User: The target is the heme-degrading monooxygenase HmoA from Actinomycetes, or possibly one domain of it, and the binder is a nanobody.

Target sequence: MSARIVFLIRVPAERTDDFLTAYEKIRYEVAGGVPGHLKDQVCQSATDPEQWLITSEWANLDAFLAWEAGEEHRELVKPMRECITEARSLRFHIRQETSSPS

Starting nanobody: QVKLEESGGGSVQAGGSLRLSCAASGHTFSIYAMGWFRQVPGKEREGVARIISDSGVAWYADSVRDRFTISQDNAKNTVYLQMNSLKLEDTAIYYCTLEIWREGGTSTFPEVWGQGTQVTVSS

The predicted pose of the binder on its target:
Amino acid sequence: MSARIVFLIRVPAERTDDFLTAYEKIRYEVAGGVPGHLKDQVCQSATDPEQWLITSEWANLDAFLAWEAGEEHRELVKPMRECITEARSLRFHIRQETSSPS
Amino acid sequence: QVKLEESGGGSVQAGGSLRLSCAASGHTFSIYAMGWFRQVPGKEREGVARIISDSGVAWYADSVRDRFTISQDNAKNTVYLQMNSLKLEDTAIYYCTLEIWREGGTSTFPEVWGQGTQVTVSS
């Protein structure tokens, strides 16, 4: 059962460029080689520029949990975590999904 | 400030077992992950095991998989490393590590390291 991870974070306005720079490395390393990773998005709140959301989709929750526990994850995310003042991680099973035709 | 107290190290013959403990103390913090590194003098530290506090999911280095077990007691802010079937190459200084969340203020998400405890395996 595919999974969605939601990482709700706050980033001080003066740290925005550092945060996006740190995430740039994470996004391509993960998309390039982590088993079970499908997609991710970094979102900034439309009304509070210090409120951010990183969301990712995985083939299953166990794939994410294995990646999260690993030493490579620990080292890779360190610079991003230094930009963050508050964080909450939420983990979901995707029960239903709809896409618009294109 | 967070302090780490490591215990359980010592000398043992090859094939034996040891259990390391590491207790965290200090005021207000939340633990994200706990782990163990080891270092042979003159070499780089290497990761041994890591556990994510809320899920309980563990990672192990290939060299210790199936011989070592990491576990936690979150009520006591304590992590354990059960080391079985010890080999000569397991001789090292073992360091406890903590990855914490700090709430409020301008705090970063620091890593905290213990002072290290010696494990010596002899034939």
């Amino acid at each position: 059962m595919s999974a969605r991870i939601v990482f709700l974070i706050r980033v001080p306005a003066e740290r925005t460029d550092d945060f996006l720079t740190a995430y740039e490395k994470i996004r391509y390393e993960v998309a390039g080689g982590v088993p079970g990773h499908l997609k991710d998005q970094v979102c900034q709140s439309a009304t509070d520029p210090e409120q951010w959301l990183i969301t990712s989709e995985w083939a299953n929750l166990d794939a994410f949990l294995a990646w999260e526990a690993g030493e490579e994850h620990r080292e890779l995310v360190k610079p991003m975590r230094e930009c963050i003042t508050e964080a909450r991680s939420l983990r979901f099973h995707i029960r239903q999904e709809t896409s618009s035709p294109s | 400030q967070v302090k780490l107290e490591e215990s359980g190290g010592g000398s043992v013959q090859a094939g034996g077992s040891l259990r390391l403990s590491c207790a965290a103390s200090g005021h207000t913090f939340s633990i994200y992950a706990m782990g163990w590194f080891r270092q042979v003098p003159g070499k780089e530290r290497e990761g041994v095991a890591r556990i994510i506090s809320d899920s309980g999911v563990a990672w192990y280095a290939d060299s210790v998989r199936d011989r070592f077990t990491i576990s936690q007691d979150n009520a006591k802010n304590t992590v354990y490393l059960q080391m079985n079937s010890l080999k000569l190459e397991d001789t090292a200084i073992y360091y406890c590590t903590l990855e914490i969340w700090r709430e409020g203020g301008t705090s970063t998400f620091p890593e905290v390291w213990g002072q290290g405890t010696q494990v010596t395996v002899s034939s």

Where is the site?

Advisor: Numbering sequentially along each chain, it spans a helical stretch of the target from Leu65 to Glu82, rich in charged residues, and strands carrying Phe7, Ala87, Ser89 and Arg91. All structures and outcomes here are computed predictions, with no lab measurement behind them. Each variant is compared with the reference, the best design so far.

User: Assess whether Trp59Gly damages binding to the target.

Advisor: It does; predicted binding suffers. In CDR2, Trp59 lies against the target's Ala69, Gly70 and Glu71, whereas glycine only grazes Ala69. A broad ring probably suits this patch because the small target residues let it come close.

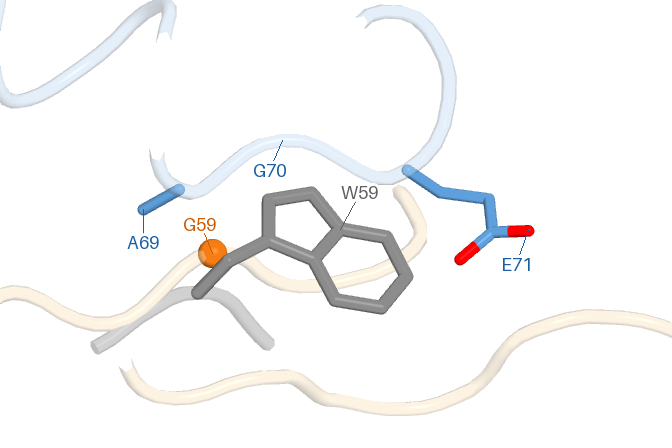
Trp59Gly beside target Ala69, Gly70 and Glu71, with the old side chain gray, the new one orange and target residues blue. Dashes in these pictures mark polar contacts in a single prediction; some don't hold up in repeat predictions, and the text doesn't count them.

User: Describe how the Ile52Trp variant binds compared with the reference.

Advisor: It is predicted to bind far more weakly. Ile52, also in CDR2, rests on the target's Glu68 and Ala69. With tryptophan no reliable pose emerges, perhaps because the ring is too bulky there.

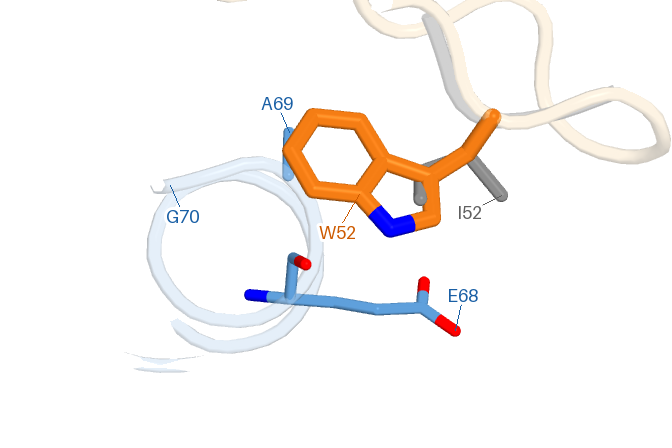
Ile52Trp, overlaid on the reference pose, near target Glu68, Ala69 and Gly70.

User: I'm deciding whether to order Ala58Phe. Does it bind better or worse?

Advisor: Much worse, by prediction. Both alanine and phenylalanine at this CDR2 position merely brush the target's Ala69, so the contacts don't explain the drop.

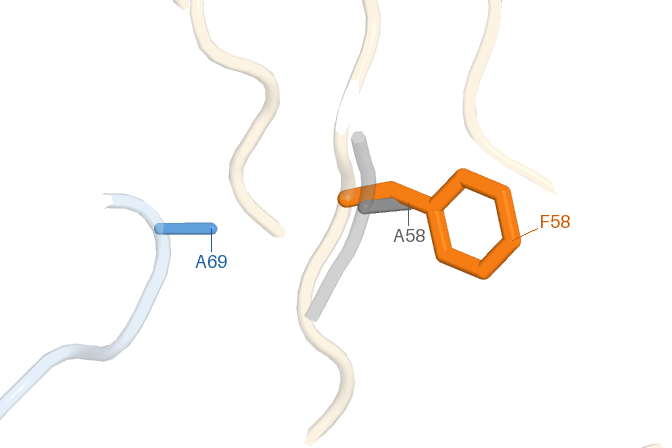
Ala58Phe near target Ala69.

User: Explain whether Arg50Met gains or loses affinity.

Advisor: It loses a great deal of predicted affinity. Arg50 in CDR2 hydrogen-bonds to the target backbone at Glu68, Ala69 and Gly70 and leans on Arg74, despite the nearby positive charges of Arg74 and Arg81. Methionine cannot donate those bonds and meets the target's Tyr28 in a different pose, suggesting that arginine helps position the nanobody.

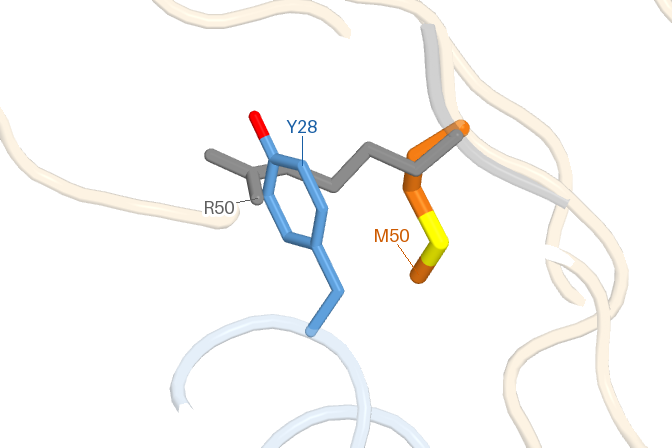
Arg50Met near target Tyr28, with the old binder overlaid on the variant's pose.

User: Is Tyr32Asp a stronger binder than the reference?

Advisor: No, it is expected to be far weaker. Tyr32 in CDR1 hydrogen-bonds to the target's Glu68 and sits against Glu68 and Arg81. The aspartate variant has no dependable pose, plausibly because it removes the ring and brings negative charge near Glu68.

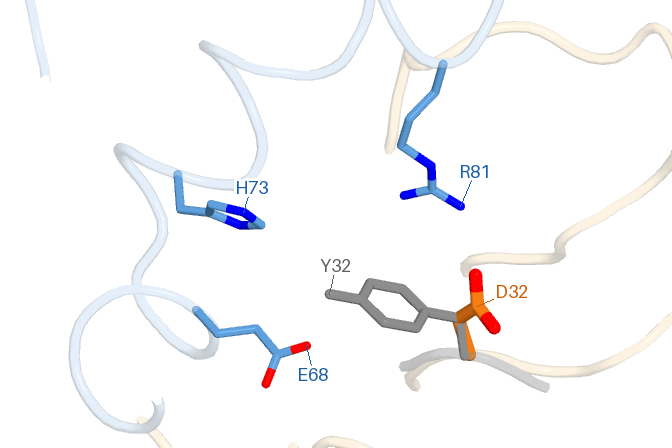
Tyr32Asp, overlaid on the reference pose, near target Glu68, His73 and Arg81.

User: Is Ile52Gly with Glu111Asp an upgrade or a downgrade?

Advisor: A large predicted downgrade, with no convincing pose. Glycine removes the side chain resting on the target's Glu68 and Ala69, while aspartate shortens the CDR3 acid that pairs with the target's Arg74 and Lys78. This variant cannot separate the two effects.

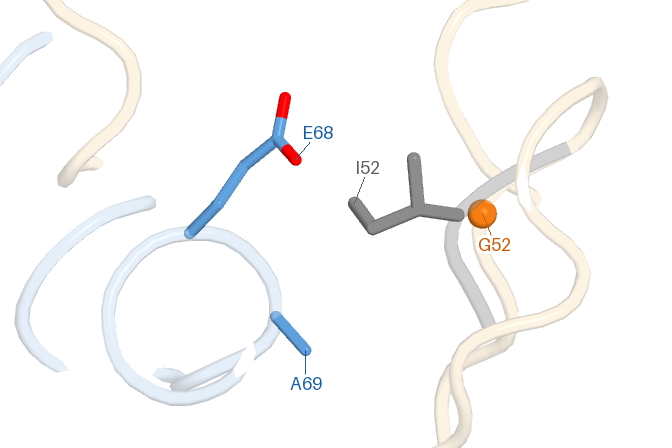
Ile52Gly, overlaid on the reference pose, near target Glu68 and Ala69.

User: Assess whether Asp54Tyr with Phe109Tyr damages binding.

Advisor: It doesn't; predicted binding is stable. In CDR2, Asp54's salt bridge to the target's Arg91 gives way to a tyrosine that touches Leu65, Glu68 and Arg91 and hydrogen-bonds to Glu68. In CDR3, Phe109 lies on the target's Arg81 and Ile84, but Tyr109 finds no lasting contact. Gains and losses may cancel, and the starting design remains the reference.

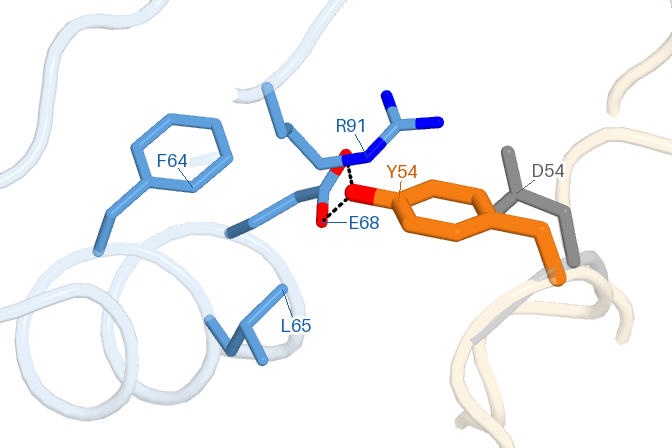
Asp54Tyr among target Phe64, Leu65, Glu68 and Arg91.

User: Describe how Pro110Leu with Glu111Asp binds compared with the reference.

Advisor: It binds more tightly in the prediction and becomes the reference. Neither residue at CDR3 position 110 steadily touches the target, and Asp111 keeps the salt bridges to the target's Arg74 and Lys78. Elsewhere, binder Tyr32 gains a hydrogen bond to target Arg81, and binder Trp101 settles against target Ile84. The loop may sit more favorably, though neither mutation can be credited alone.

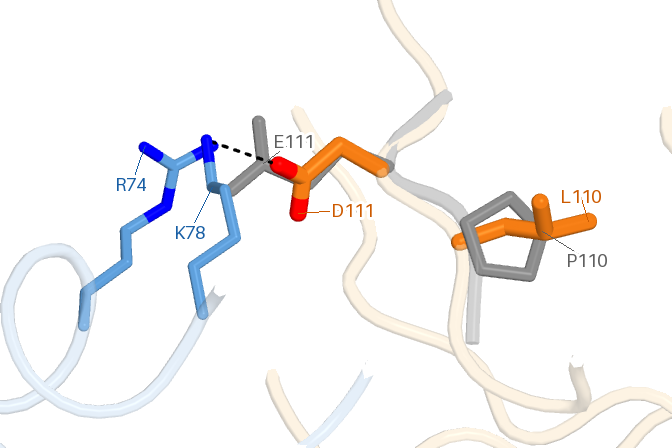
Pro110Leu and Glu111Asp with target Arg74 and Lys78.

User: Should I order Ile52Val with Asp111Ser? Does it bind better or worse?

Advisor: Worse; predicted binding drops sharply. Valine gives up isoleucine's contacts with the target's Glu68 and Ala69 and just skims Arg91. Uncharged serine loses the salt bridges to the target's Arg74 and Lys78, hardly reaching Arg74. Either loss could matter.

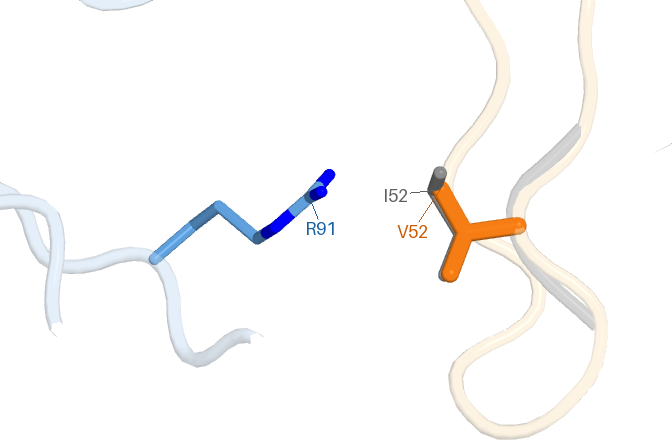
Ile52Val near target Arg91, with the old binder overlaid on the variant's pose.

User: Explain whether Glu99Asp gains or loses affinity.

Advisor: Its computed affinity falls steeply. Glu99 in CDR3 lies along the target's Arg74 and forms salt bridges with Arg74 and Arg81. Aspartate has the same charge but yields no reliable pose, suggesting that glutamate's extra carbon is needed to reach both arginines.

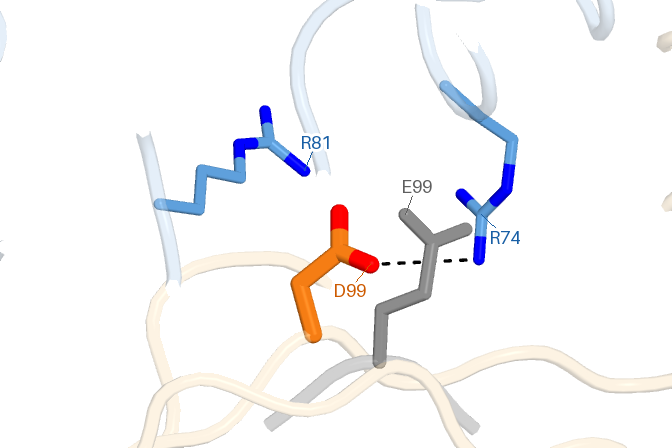
Glu99Asp with target Arg74 and Arg81.

User: Is Ser55Asp with Phe109Tyr a stronger binder than the reference?

Advisor: Yes, it is predicted to be stronger, and both mutations carry forward. In CDR2, Ser55 only brushes the target's Leu65, whereas Asp55 forms a salt bridge with Arg91. Tyr109 keeps phenylalanine's contact with the target's Arg81, adds a hydrogen bond to it and reaches Glu82.

The pose also shifts. Binder Tyr32 trades target Arg81 for Ser89, framework Arg45 pairs with target Glu71, and binder Arg50 loses its bond to the backbone of target Glu68. The added polar contacts plausibly help, but neither mutation is tested alone.

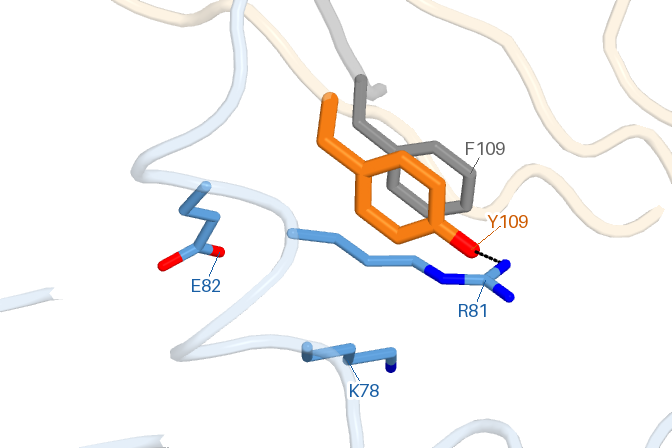
Phe109Tyr beside target Lys78, Arg81 and Glu82.

User: Is Ile100Ala an upgrade or a downgrade?

Advisor: A predicted upgrade, making it the new reference. Neither side chain at this CDR3 position has a lasting target contact. Binder Ser107 now touches target Thr85, while binder Thr108 loses a hydrogen bond to the backbone of target Ile84. The benefit is probably indirect, perhaps through loop shape.

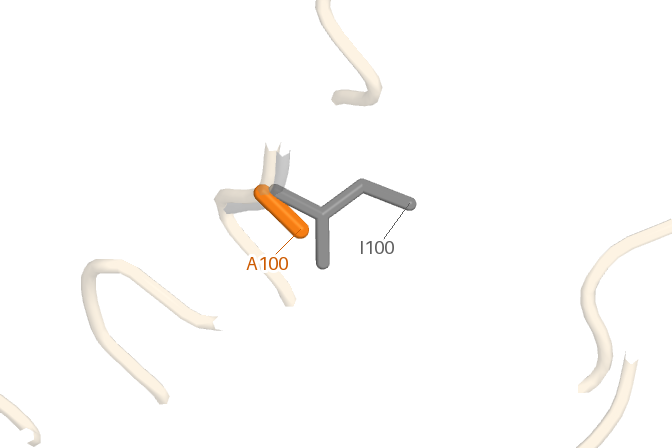
Ile100Ala, with no target residue close enough to draw.

User: Assess whether Val57Ser with Tyr109Gln damages binding.

Advisor: It does; modelled binding suffers. Val57 in CDR2 makes a hydrophobic contact with the target's Leu65, while serine only skims Leu65 and Arg91. Tyr109 covers the target's Lys78, Arg81 and Glu82 and hydrogen-bonds to Arg81, whereas glutamine keeps just the packing against Arg81. Both losses may contribute.

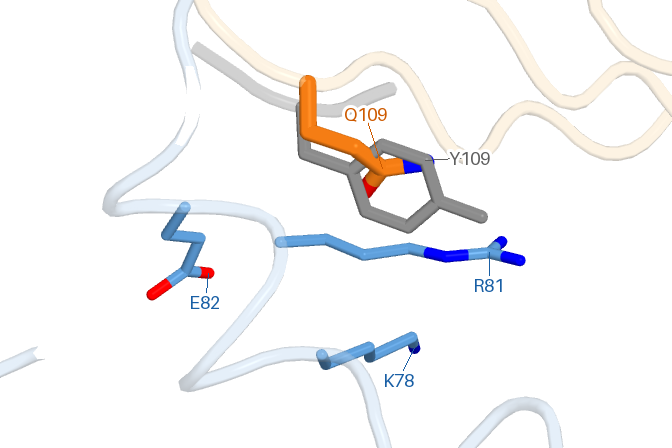
Tyr109Gln beside target Lys78, Arg81 and Glu82.

User: Describe how Tyr32Met with Thr108Asn binds compared with the reference.

Advisor: It is predicted to bind about as well, so the reference stays. Tyr32 now touches the target's Phe7, Glu68 and Ser89, hydrogen-bonding to the last two; methionine rests on Arg81 instead. In CDR3, position 108 swaps a faint contact with target Glu82 for one with Ile84. Binder Ser107 gains a hydrogen bond to the target backbone at Glu82, and binder Trp101 loses one at Arg81. Tyrosine's hydrogen bonds appear dispensable in this combination.

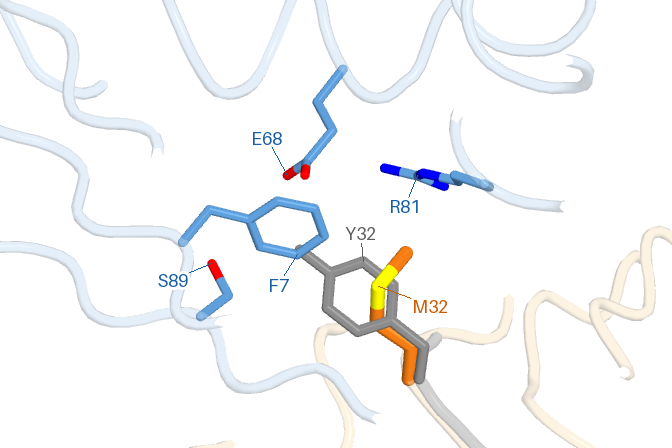
Tyr32Met among target Phe7, Glu68, Arg81 and Ser89.

User: I'm considering ordering Tyr32Arg with Arg50Asn. Does it bind better or worse?

Advisor: Far worse, according to the prediction. Arg32 replaces tyrosine's contacts with a salt bridge to the target's Glu68, but presses against the like-charged Arg81. Arg50 in the reference has its own salt bridge to target Glu68 and touches Ala69; asparagine keeps only the Ala69 contact. Repulsion, the loss of Arg50 or both could be responsible.

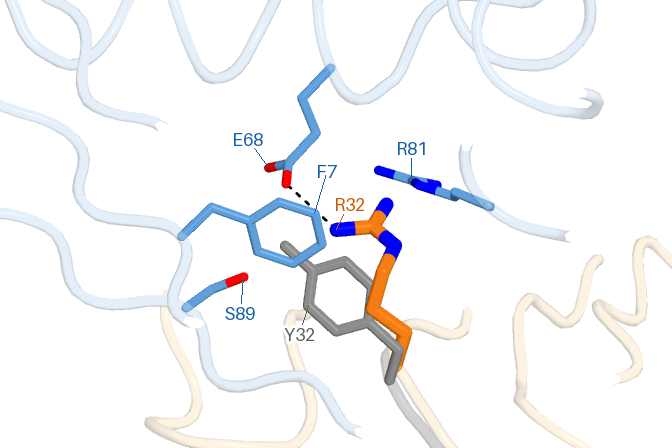
Tyr32Arg among target Phe7, Glu68, Arg81 and Ser89.

User: Explain whether Tyr32Trp gains or loses affinity.

Advisor: Neither; predicted affinity is roughly conserved, and the reference is unchanged. Tryptophan loses the hydrogen bonds to the target's Glu68 and Ser89 but spreads across Phe7, Ala87, Arg88 and Ser89. Wider packing seems to compensate.

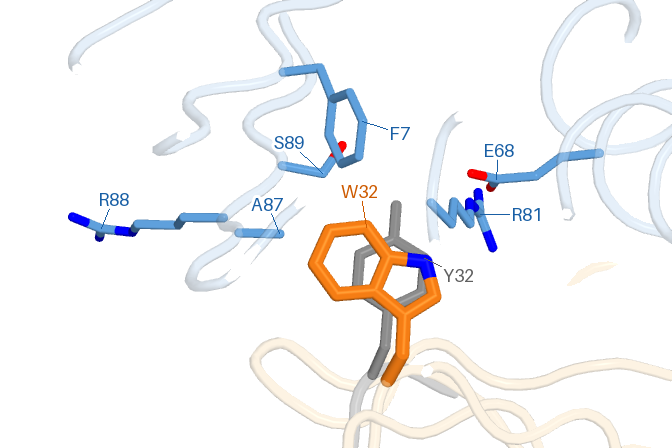
Tyr32Trp among target Phe7, Glu68, Arg81, Ala87, Arg88 and Ser89.

User: Is Tyr32Lys with Ile52Leu a stronger binder than the reference?

Advisor: No, it is predicted to be weaker. Lysine leaves the target's Phe7 and Ser89, pairs with Glu68 and lies against the positive Arg81. Leu52 touches the target's Arg91, as Ile52 does in this pose. Binder Trp101 also loses its bond to the backbone of target Arg81, and binder Tyr109 its contact with target Glu82. Charge at position 32 is a plausible cause, but leucine's share is unknown.

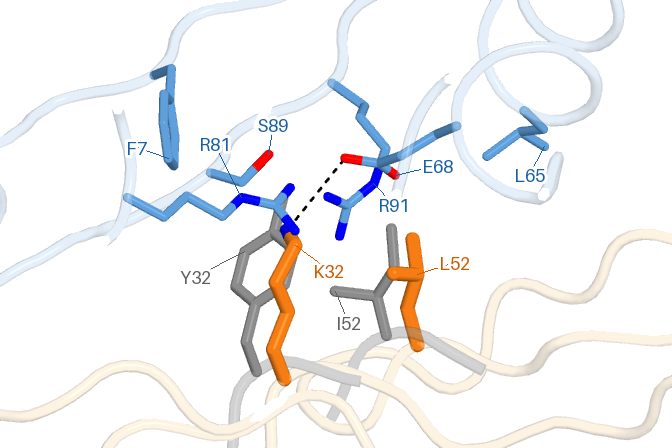
Tyr32Lys and Ile52Leu with target Phe7, Leu65, Glu68, Arg81, Ser89 and Arg91.

User: Which design is best overall, and what does this target want?

Advisor: The best carries Ser55Asp, Ile100Ala, Phe109Tyr, Pro110Leu and Glu111Asp. It is predicted to bind far better than the start, with a confidently modelled interface.

Final nanobody: QVKLEESGGGSVQAGGSLRLSCAASGHTFSIYAMGWFRQVPGKEREGVARIISDDGVAWYADSVRDRFTISQDNAKNTVYLQMNSLKLEDTAIYYCTLEAWREGGTSTYLDVWGQGTQVTVSS

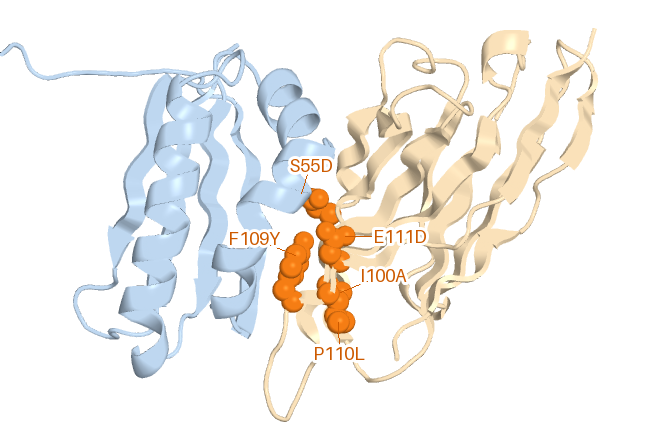
The final complex, with the target pale blue, the binder pale orange and side chains that differ from the start as orange spheres.

The predictions favor acids facing the target's basic residues: binder Glu99, at its full length, for Arg74 and Arg81, Asp111 for Arg74 and Lys78, and Asp54 and Asp55 for Arg91. Binder Arg50 and Arg45 answer the target's Glu68 and Glu71.

Around these charges, they favor aromatic and hydrophobic cover: binder Trp59 and Val57 near target Leu65, Trp101 and Tyr109 around target Arg81, and framework Phe37 and Trp113 against target Glu71 and Arg74. Binder position 32 appears to suit a large uncharged side chain, and position 52 does best with isoleucine, though most alternatives come with a second mutation. Away from the contacts, the favored CDR3 has alanine at 100 and, alongside Asp111, leucine at 110.

In the binder, the predictions argue against charge at 32, replacing Arg50, shortening Glu99, stripping Trp59 of its ring, and large aromatics at 52 or 58.